# Reading a nanobody's interface with a MuT/NUDIX protein

The target is a MuT/NUDIX protein, or possibly one domain of it. The site where our nanobody sits combines one face of a helix with neighbouring strands.

Target sequence: MLKIRKRRRSTAIIETPRGILVVAGRRGLYVLPGGGTNKGESITQAIVRELKEETGLIVTGARFLFEHAGHVQRAYSGIYFKDYHTVYLIKASGIARPLNEVKYINYYSPDSEIKLSRTTKEIIDRFYEFKRTII

Starting nanobody: QVQLVESGGGLVQPGGSLRLSCAASGFTVSDYFMSWVRQAPGEGFEWVSSIFGGVQNNDGDSAKGRFTTSRDDAKNTLYLQMSNLQPEDTGVYYCATGWWYGDLSSIESWGQGTQVTVSS

A model of the two together, with the target as the first chain:
């Protein structure tokens, strides 16, 4: 019987005058900053850690936006995963820099030609819709 | 309903200590950016500290190094440990769900406040 493991991931929307902060590794595929939890780590601890590790940014504000279900994926072990993103609107201080596994930083707007992952595009589209509905 | 109830205020001498508590209901404290904000008599509001993901923000306040924010997740309660209190720390202390440090417009819920008076 096929078993799908659910994984919690932290995901940050950082809105700046230049657009929404996105990061990429060497492949140049941009994603929202964030990641999975380490053992014993809460989702809010993970987003604080990931932002500092990936960009050097310090969280100065955080508002929960929504949960976003990713797509079913298969690991090399044969286990199926479905990532669940806990999406926060984040305010941060400092200057974002590519750190550790991040090689590129960019700022996304609807007019950008930035290559986003499928899930990142979905989350950003929901954020824009969320803003229009709230405002 | 979101509810925040502060307690632990009182009269202390300069150099004294107090621990403020904020009992929260209607939401889980550890999932949110939580803040302490104060107001001295006749003054505006001043951000004291915030906590999110186990990390405290307290830049730019006069209490730097003297106050520690923590929480007890089992009790859904936020704490402010204040030490070496001075007369300028006198005011009403509020627990708040302000999600952007230093931006009063980000505050969605306030407690009723607890009075702290530091007097020789």
């Amino acid at each position: 019987m096929l078993k799908i493991r659910k994984r919690r991931r932290s995901t940050a929307i950082i809105e700046t005058p230049r657009g929404i902060l996105v990061v990429a590794g060497r492949r140049g595929l941009y994603v929202l900053p964030g990641g999975g939890t380490n053992k014993g780590e809460s989702i809010t601890q993970a987003i604080v850690r990931e932002l500092k590790e990936e960009t050097g940014l310090i969280v100065t504000g955080a508002r929960f936006l929504f949960e976003h279900a990713g797509h079913v994926q298969r690991a090399y072990s044969g286990i199926y995963f479905k990532d669940y993103h806990t999406v926060y609107l984040i305010k941060a201080s400092g200057i974002a820099r590519p750190l550790n596994e991040v090689k590129y930083i960019n700022y996304y707007s609807p007019d950008s030609e930035i290559k986003l992952s499928r899930t990142t595009k979905e989350i950003i589209d929901r954020f824009y819709e969320f803003k229009r509905t709230i405002i | 309903q979101v509810q925040l109830v502060e307690s632990g205020g009182g009269l202390v001498q300069p150099g004294g200590s107090l621990r403020l508590s904020c009992a929260a209901s209607g939401f889980t404290v550890s999932d949110y950016f939580m803040s302490w904000v104060r107001q001295a008599p006749g003054e505006g509001f001043e951000w004291v500290s915030s906590i999110f993901g186990g990390v405290q923000n307290n830049d730019g306040d006069s209490a730097k190094g003297r106050f520690t924010t923590s929480r007890d997740d089992a009790k859904n309660t936020l704490y402010l440990q204040m030490s070496n209190l001075q007369p300028e720390d006198t005011g009403v202390y509020y627990c708040a769900t302000g999600w952007w440090y230093g931006d009063l417009s980000s505050i969605e819920s306030w407690g009723q406040g607890t009075q702290v008076t530091v007097s020789s």

Residues are numbered sequentially along each chain, not by an antibody scheme, and belong to the nanobody unless marked as the target's. Every structure and binding effect here is computed rather than measured. Each mutant is built on, and compared with, the best design so far, called the baseline.

## The target strand around T60

The first mutant combines N57F, Y101R and L104G. N57 in CDR2 hydrogen-bonds to the backbone of target V59, Y101 in CDR3 pairs backbones with target T60, and L104 has no steady contact. It would seem that these mutations leave predicted affinity far lower. No reliable bound structure emerges, so contacts cannot explain why.

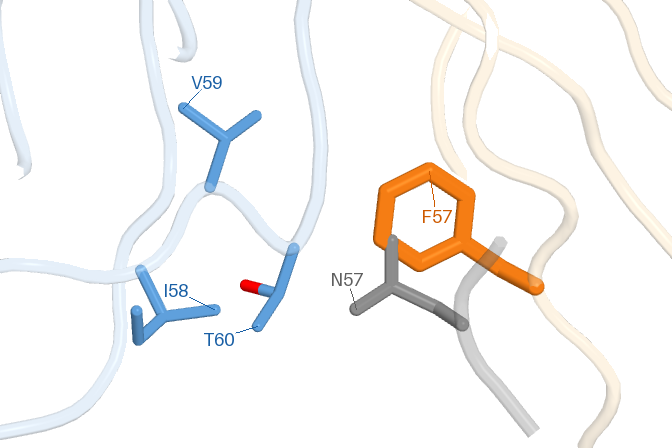
N57F beside target I58, V59 and T60, with the old side chain gray, the new one orange and target residues blue. The close-ups each come from a single predicted structure, whose polar contacts are dashed; the discussion ignores those that don't recur across predictions.

Next come F52L, N57R and E108Y. F52 rests against target T44, I47, V48, V59, A62 and Y88, N57 bonds to the strand, and E108 forms a salt bridge with target R63. I'd call this trio a heavy loser for predicted binding. Its placement is uncertain, but leucine may be too small to span helix and strands.

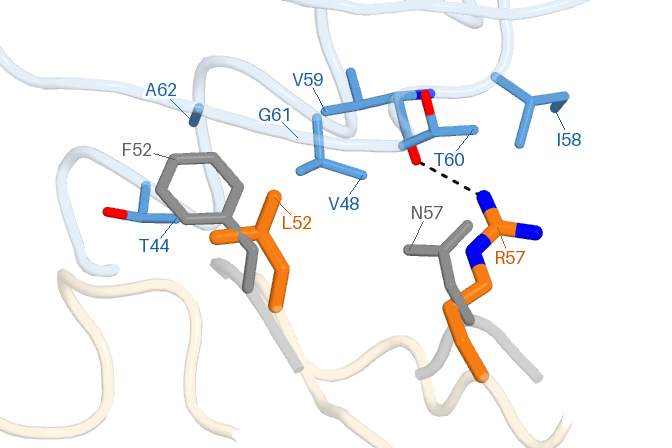
F52L and N57R near target T44, V48, V59 and A62.

N57F and Y101R return at the two strand-bonding positions, now with W100F, whose tryptophan leans on target K91. Predicted binding trails that of the baseline. Without a trustworthy structure, the cause stays open.

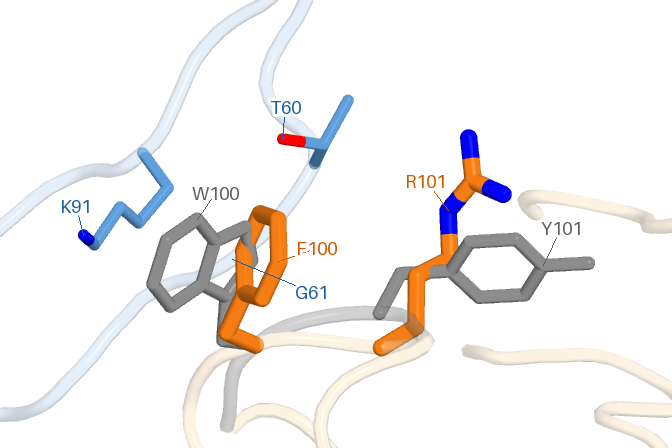
W100F and Y101R beside target T60, G61 and K91.

S30E and W99F change CDR1 and CDR3. S30 grazes target T44, while W99 pairs backbones with target A62 and lies against target A62, R63, L89 and K91. The bottom line is essentially unchanged predicted binding, so the baseline stays. E30 hydrogen-bonds to target S42 and T44. F99 keeps the backbone bond but packs only against target R63, while W100 spreads onto target G61, A62 and L89. Gains and losses may cancel.

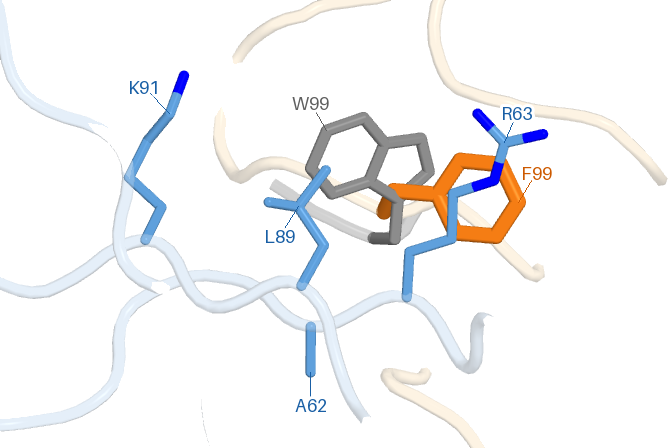
W99F among target A62, R63, L89 and K91.

## The helix face and its surroundings

F52Y, N57K and W100K alter the ring between helix and strands, the bond to target V59 and the contact with target K91. Modelled affinity appears to end up far lower. No dependable structure results, though burying a hydroxyl or placing lysine beside target K91 could be costly.

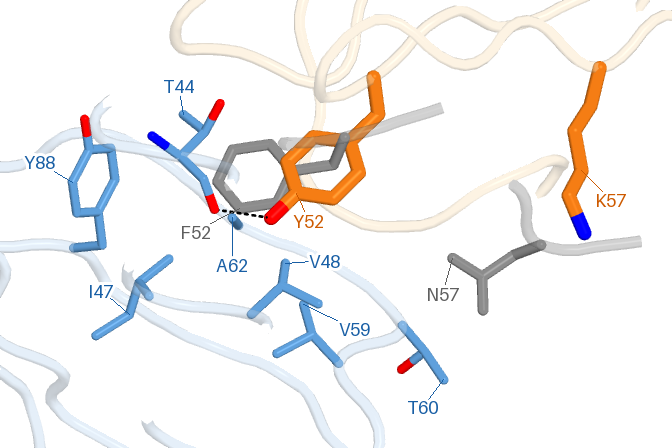
F52Y and N57K near target T44, I47, V48, V59 and Y88.

G53K and V55S both face the helix, where G53 skims target T44, Q45 and V48, and V55 presses on target V48. I'd call the pair a major loser in predicted binding. The nanobody cannot be placed confidently. Perhaps lysine lacks room, or serine gives up a useful hydrophobic contact.

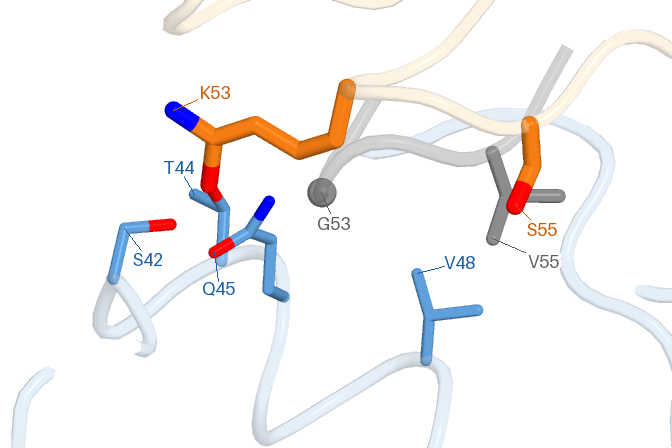
G53K and V55S facing target T44, Q45 and V48.

D31K and G53D change that same glycine and a CDR1 residue that makes a backbone hydrogen bond to target Y88. Computed binding falls far behind the baseline's, again with no convincing arrangement. Both G53 replacements may crowd the helix, although neither is tested alone.

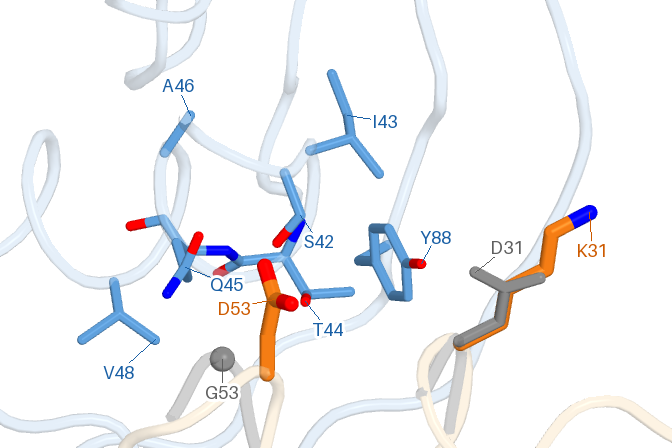
G53D and D31K, laid onto the earlier design's pose, near target I43, T44, Q45, V48 and Y88.

S30E and W99F reappear with D31M. In the baseline, S30 brushes target T44, D31 bonds to target Y88, and W99 covers the strands. The bottom line is improved predicted binding, and this becomes the baseline. E30 again bonds to target S42 and T44, and W100 again spreads beside the smaller F99. M31 keeps the backbone bond and adds packing against target I43. Since the other two mutations were neutral together, D31M looks decisive in this background, plausibly because methionine suits an oily isoleucine better than aspartate does.

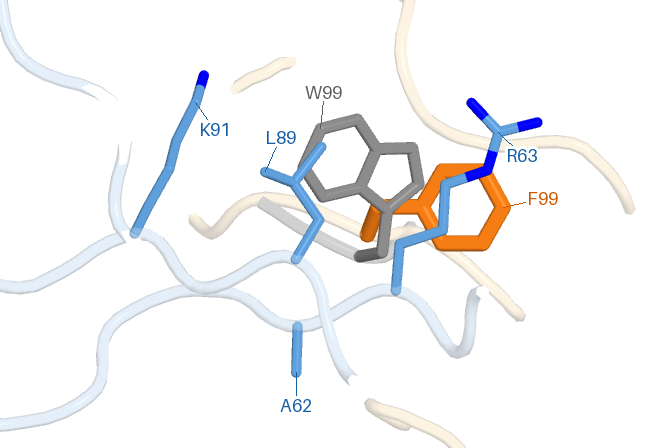
W99F against target A62, R63, L89 and K91.

E30D shortens the side chain bonded to target S42 and T44, while N57I replaces an asparagine that now lacks a steady contact. It would seem that the pair leaves predicted affinity higher, and both carry forward. D30 keeps the hydrogen bonds and I57 settles against target V59 and T60, though F52 loses target I47. A less flexible acid or the added hydrophobic contact could be responsible.

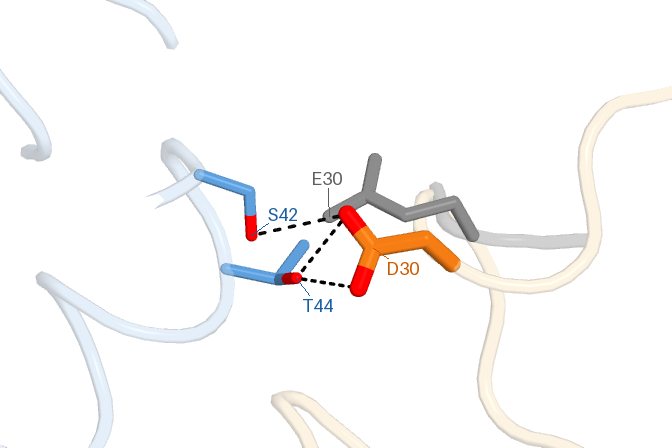
E30D beside target S42 and T44.

## Around target A62 and R63

Q56E and E108D change two residues that have no lasting target contact in this baseline. I'd call them neutral for predicted binding, and neither is kept. Neither new acid engages the target, which may explain the result, although M31 picks up contact with target I43.

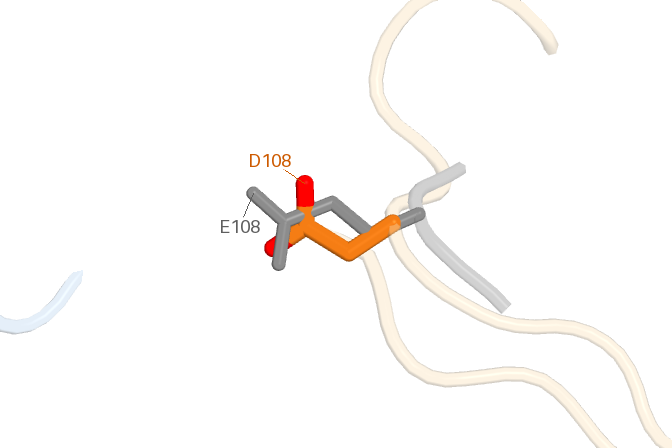
E108D, with no target residue close enough to draw.

The next mutant carries D30T, F99Y and Y101R. D30 bonds to target S42 and T44, while F99 and Y101 pair backbones with target A62 and T60 respectively. Modelled binding trails the baseline's. T30 retains only the backbone bond, R101 scarcely reaches target T60, and V55 leaves target V48. Y99 holds its bond and E108 regains target R63, but the lost hydrogen bonds may matter more.

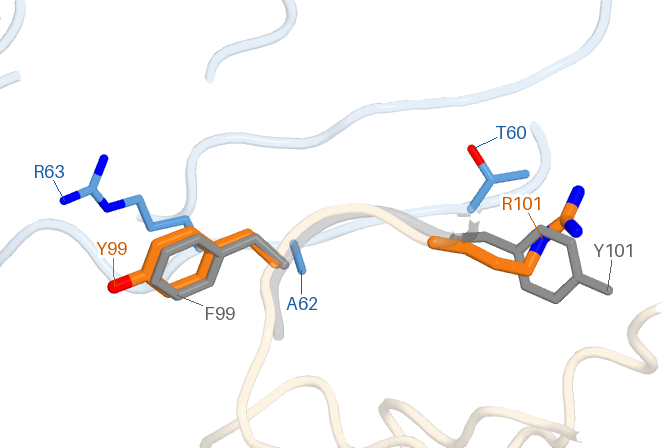
F99Y and Y101R beside target T60, A62 and R63.

Y32H, W100I and E108D follow. W100 now stretches across target G61, A62, R63, L89 and K91, whereas Y32 and E108 have no stable partners on the target. The bottom line is better predicted binding, and all three join the baseline. I100 touches only target K91, while F99 expands onto target G61, A62 and L89. D108 forms a salt bridge with target R63, H32 makes no steady contact, and I57 loses target T60. The smaller isoleucine may let F99 settle in, but no single mutation can claim the credit.

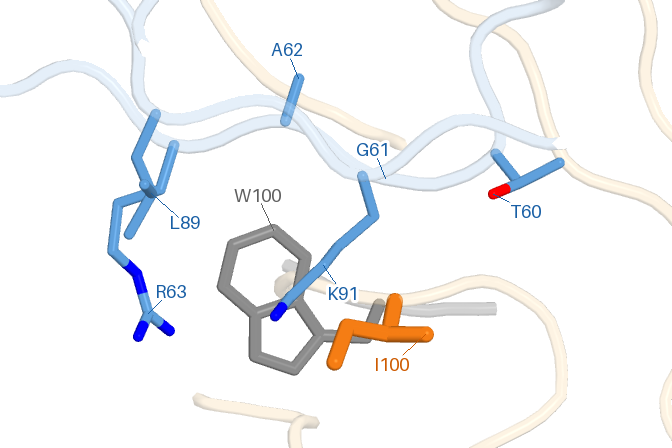
W100I among target G61, A62, R63, L89 and K91.

D30Y, F33L and G98N replace the acid bonded to target S42 and T44, a ring lying along target T60, G61 and A62, and a glycine grazing target A62. Expected affinity appears to come out lower. Y30 rests on target S42 but loses the side-chain hydrogen bonds, L33 reaches only target G61, and N98 adds little. Either loss could account for the drop.

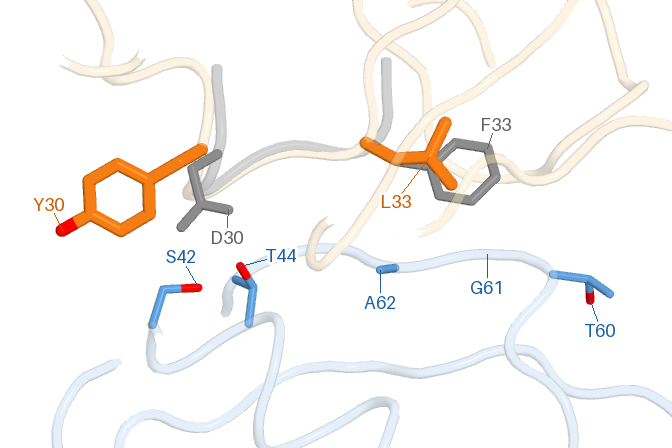
F33L and D30Y near target S42, T44, T60, G61 and A62.

## The aromatic rings over the strands

F99W, I100F and Y101W enlarge three consecutive residues. F99 covers the strands, I100 meets target K91, and Y101 pairs with target T60. I'd call this a big loser for modelled binding. W99 keeps its backbone bond but packs only against target R63, F100 stays on target K91, and W101 loses its backbone bond. The larger rings may crowd one another.

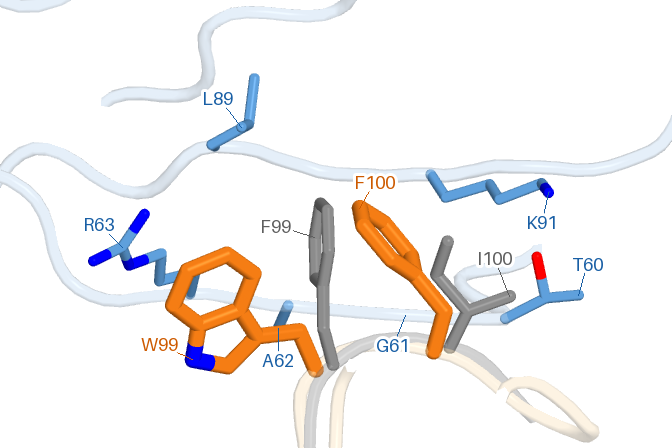
F99W and I100F beside target A62, R63, L89 and K91.

F33V and F52S remove the ring along target T60 to A62 and the ring spanning helix and strands. Predicted binding falls far short of the baseline's. There is no reliable structure to inspect, but such small replacements probably leave much of the site uncovered.

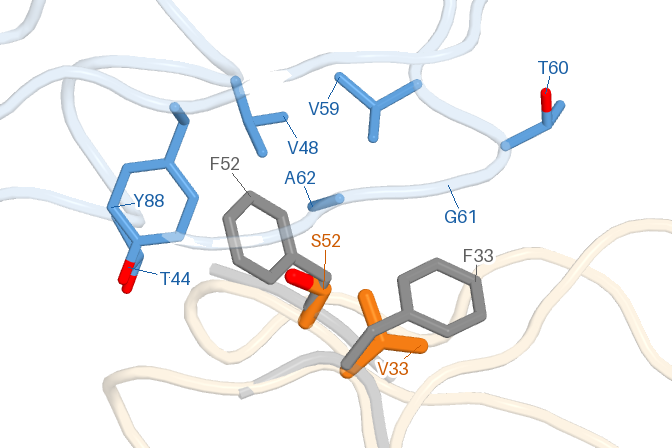
F52S and F33V, laid onto the earlier design's pose, near target T44, V48, T60, A62 and Y88.

F33T, Y101F and D108N alter the same strand-covering ring, the backbone partner of target T60 and the salt bridge to target R63. The bottom line is much poorer predicted binding. T33 hydrogen-bonds to the backbone of target A62, and F101 keeps its own bond. However, the ring's packing, the salt bridge and M31's bond to target Y88 disappear, probably more than the new bond can repay.

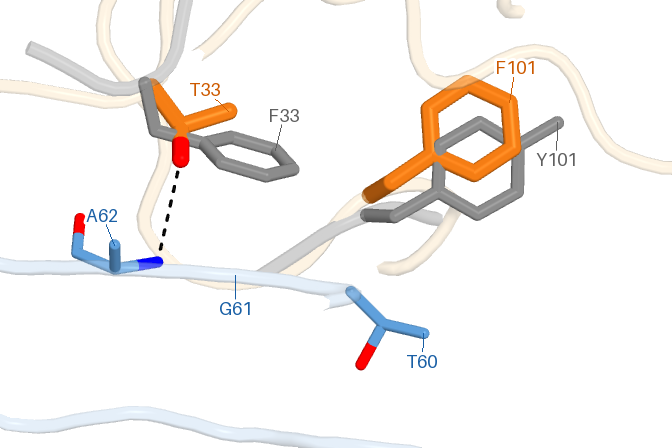
F33T and Y101F along target T60, G61 and A62.

G98E, Y101F and D108G change the glycine near target A62 and, again, the partners of target T60 and R63. It would seem that they leave computed affinity far lower. E98 only brushes the target, F101 touches target T60 without the backbone bond, and F99 loses target G61. G108 cannot form the salt bridge, a loss shared with the previous mutant, but both also carry Y101F, so the blame is ambiguous.

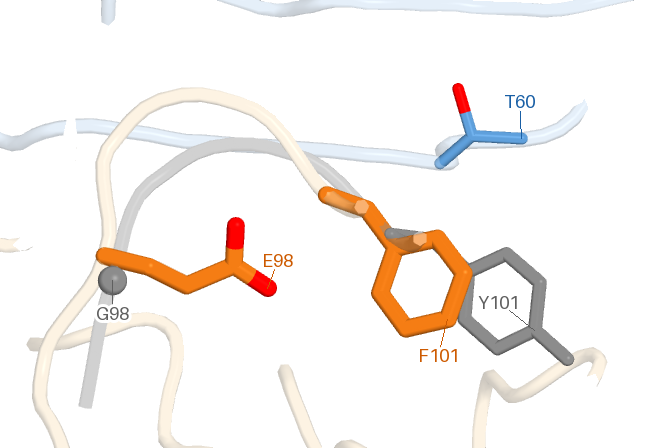
Y101F and G98E with target T60.

## The whole interface

The best design carries S30D, D31M, Y32H, N57I, W99F, W100I and E108D. It is predicted to bind far better than the start, with a confidently modelled interface.

Final nanobody: QVQLVESGGGLVQPGGSLRLSCAASGFTVDMHFMSWVRQAPGEGFEWVSSIFGGVQINDGDSAKGRFTTSRDDAKNTLYLQMSNLQPEDTGVYYCATGFIYGDLSSIDSWGQGTQVTVSS

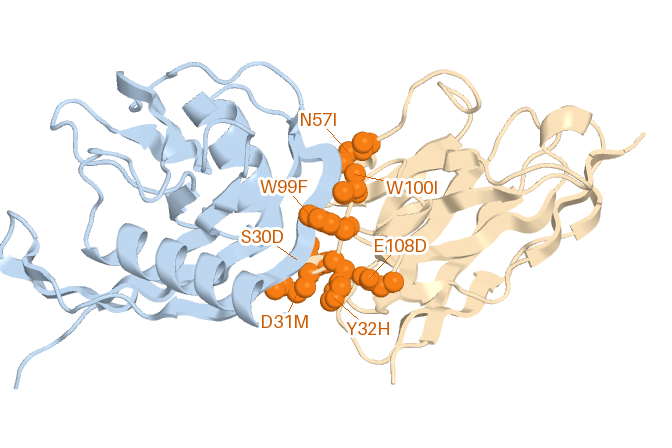
The final complex, with the target pale blue, the nanobody pale orange and side chains that differ from the start as orange spheres.

Near the helix, the predictions favor an acid at nanobody position 30 to hydrogen-bond with target S42 and T44, methionine at 31 against target I43 and Y88, and valine at 55 against target V48. Phenylalanines at 33, 52 and 99 supply the broadest packing. CDR3 fares best with its backbone paired to target T60 and A62 through Y101 and F99, a compact hydrophobic residue at 100, and aspartate at 108 facing target R63.

The predictions disfavor shrinking F33, replacing F52, putting a charged residue at 53, enlarging 99 through 101 together, placing arginine at 101, and removing the acids at 30 or 108. Every mutant combines several changes, so these preferences remain inferences.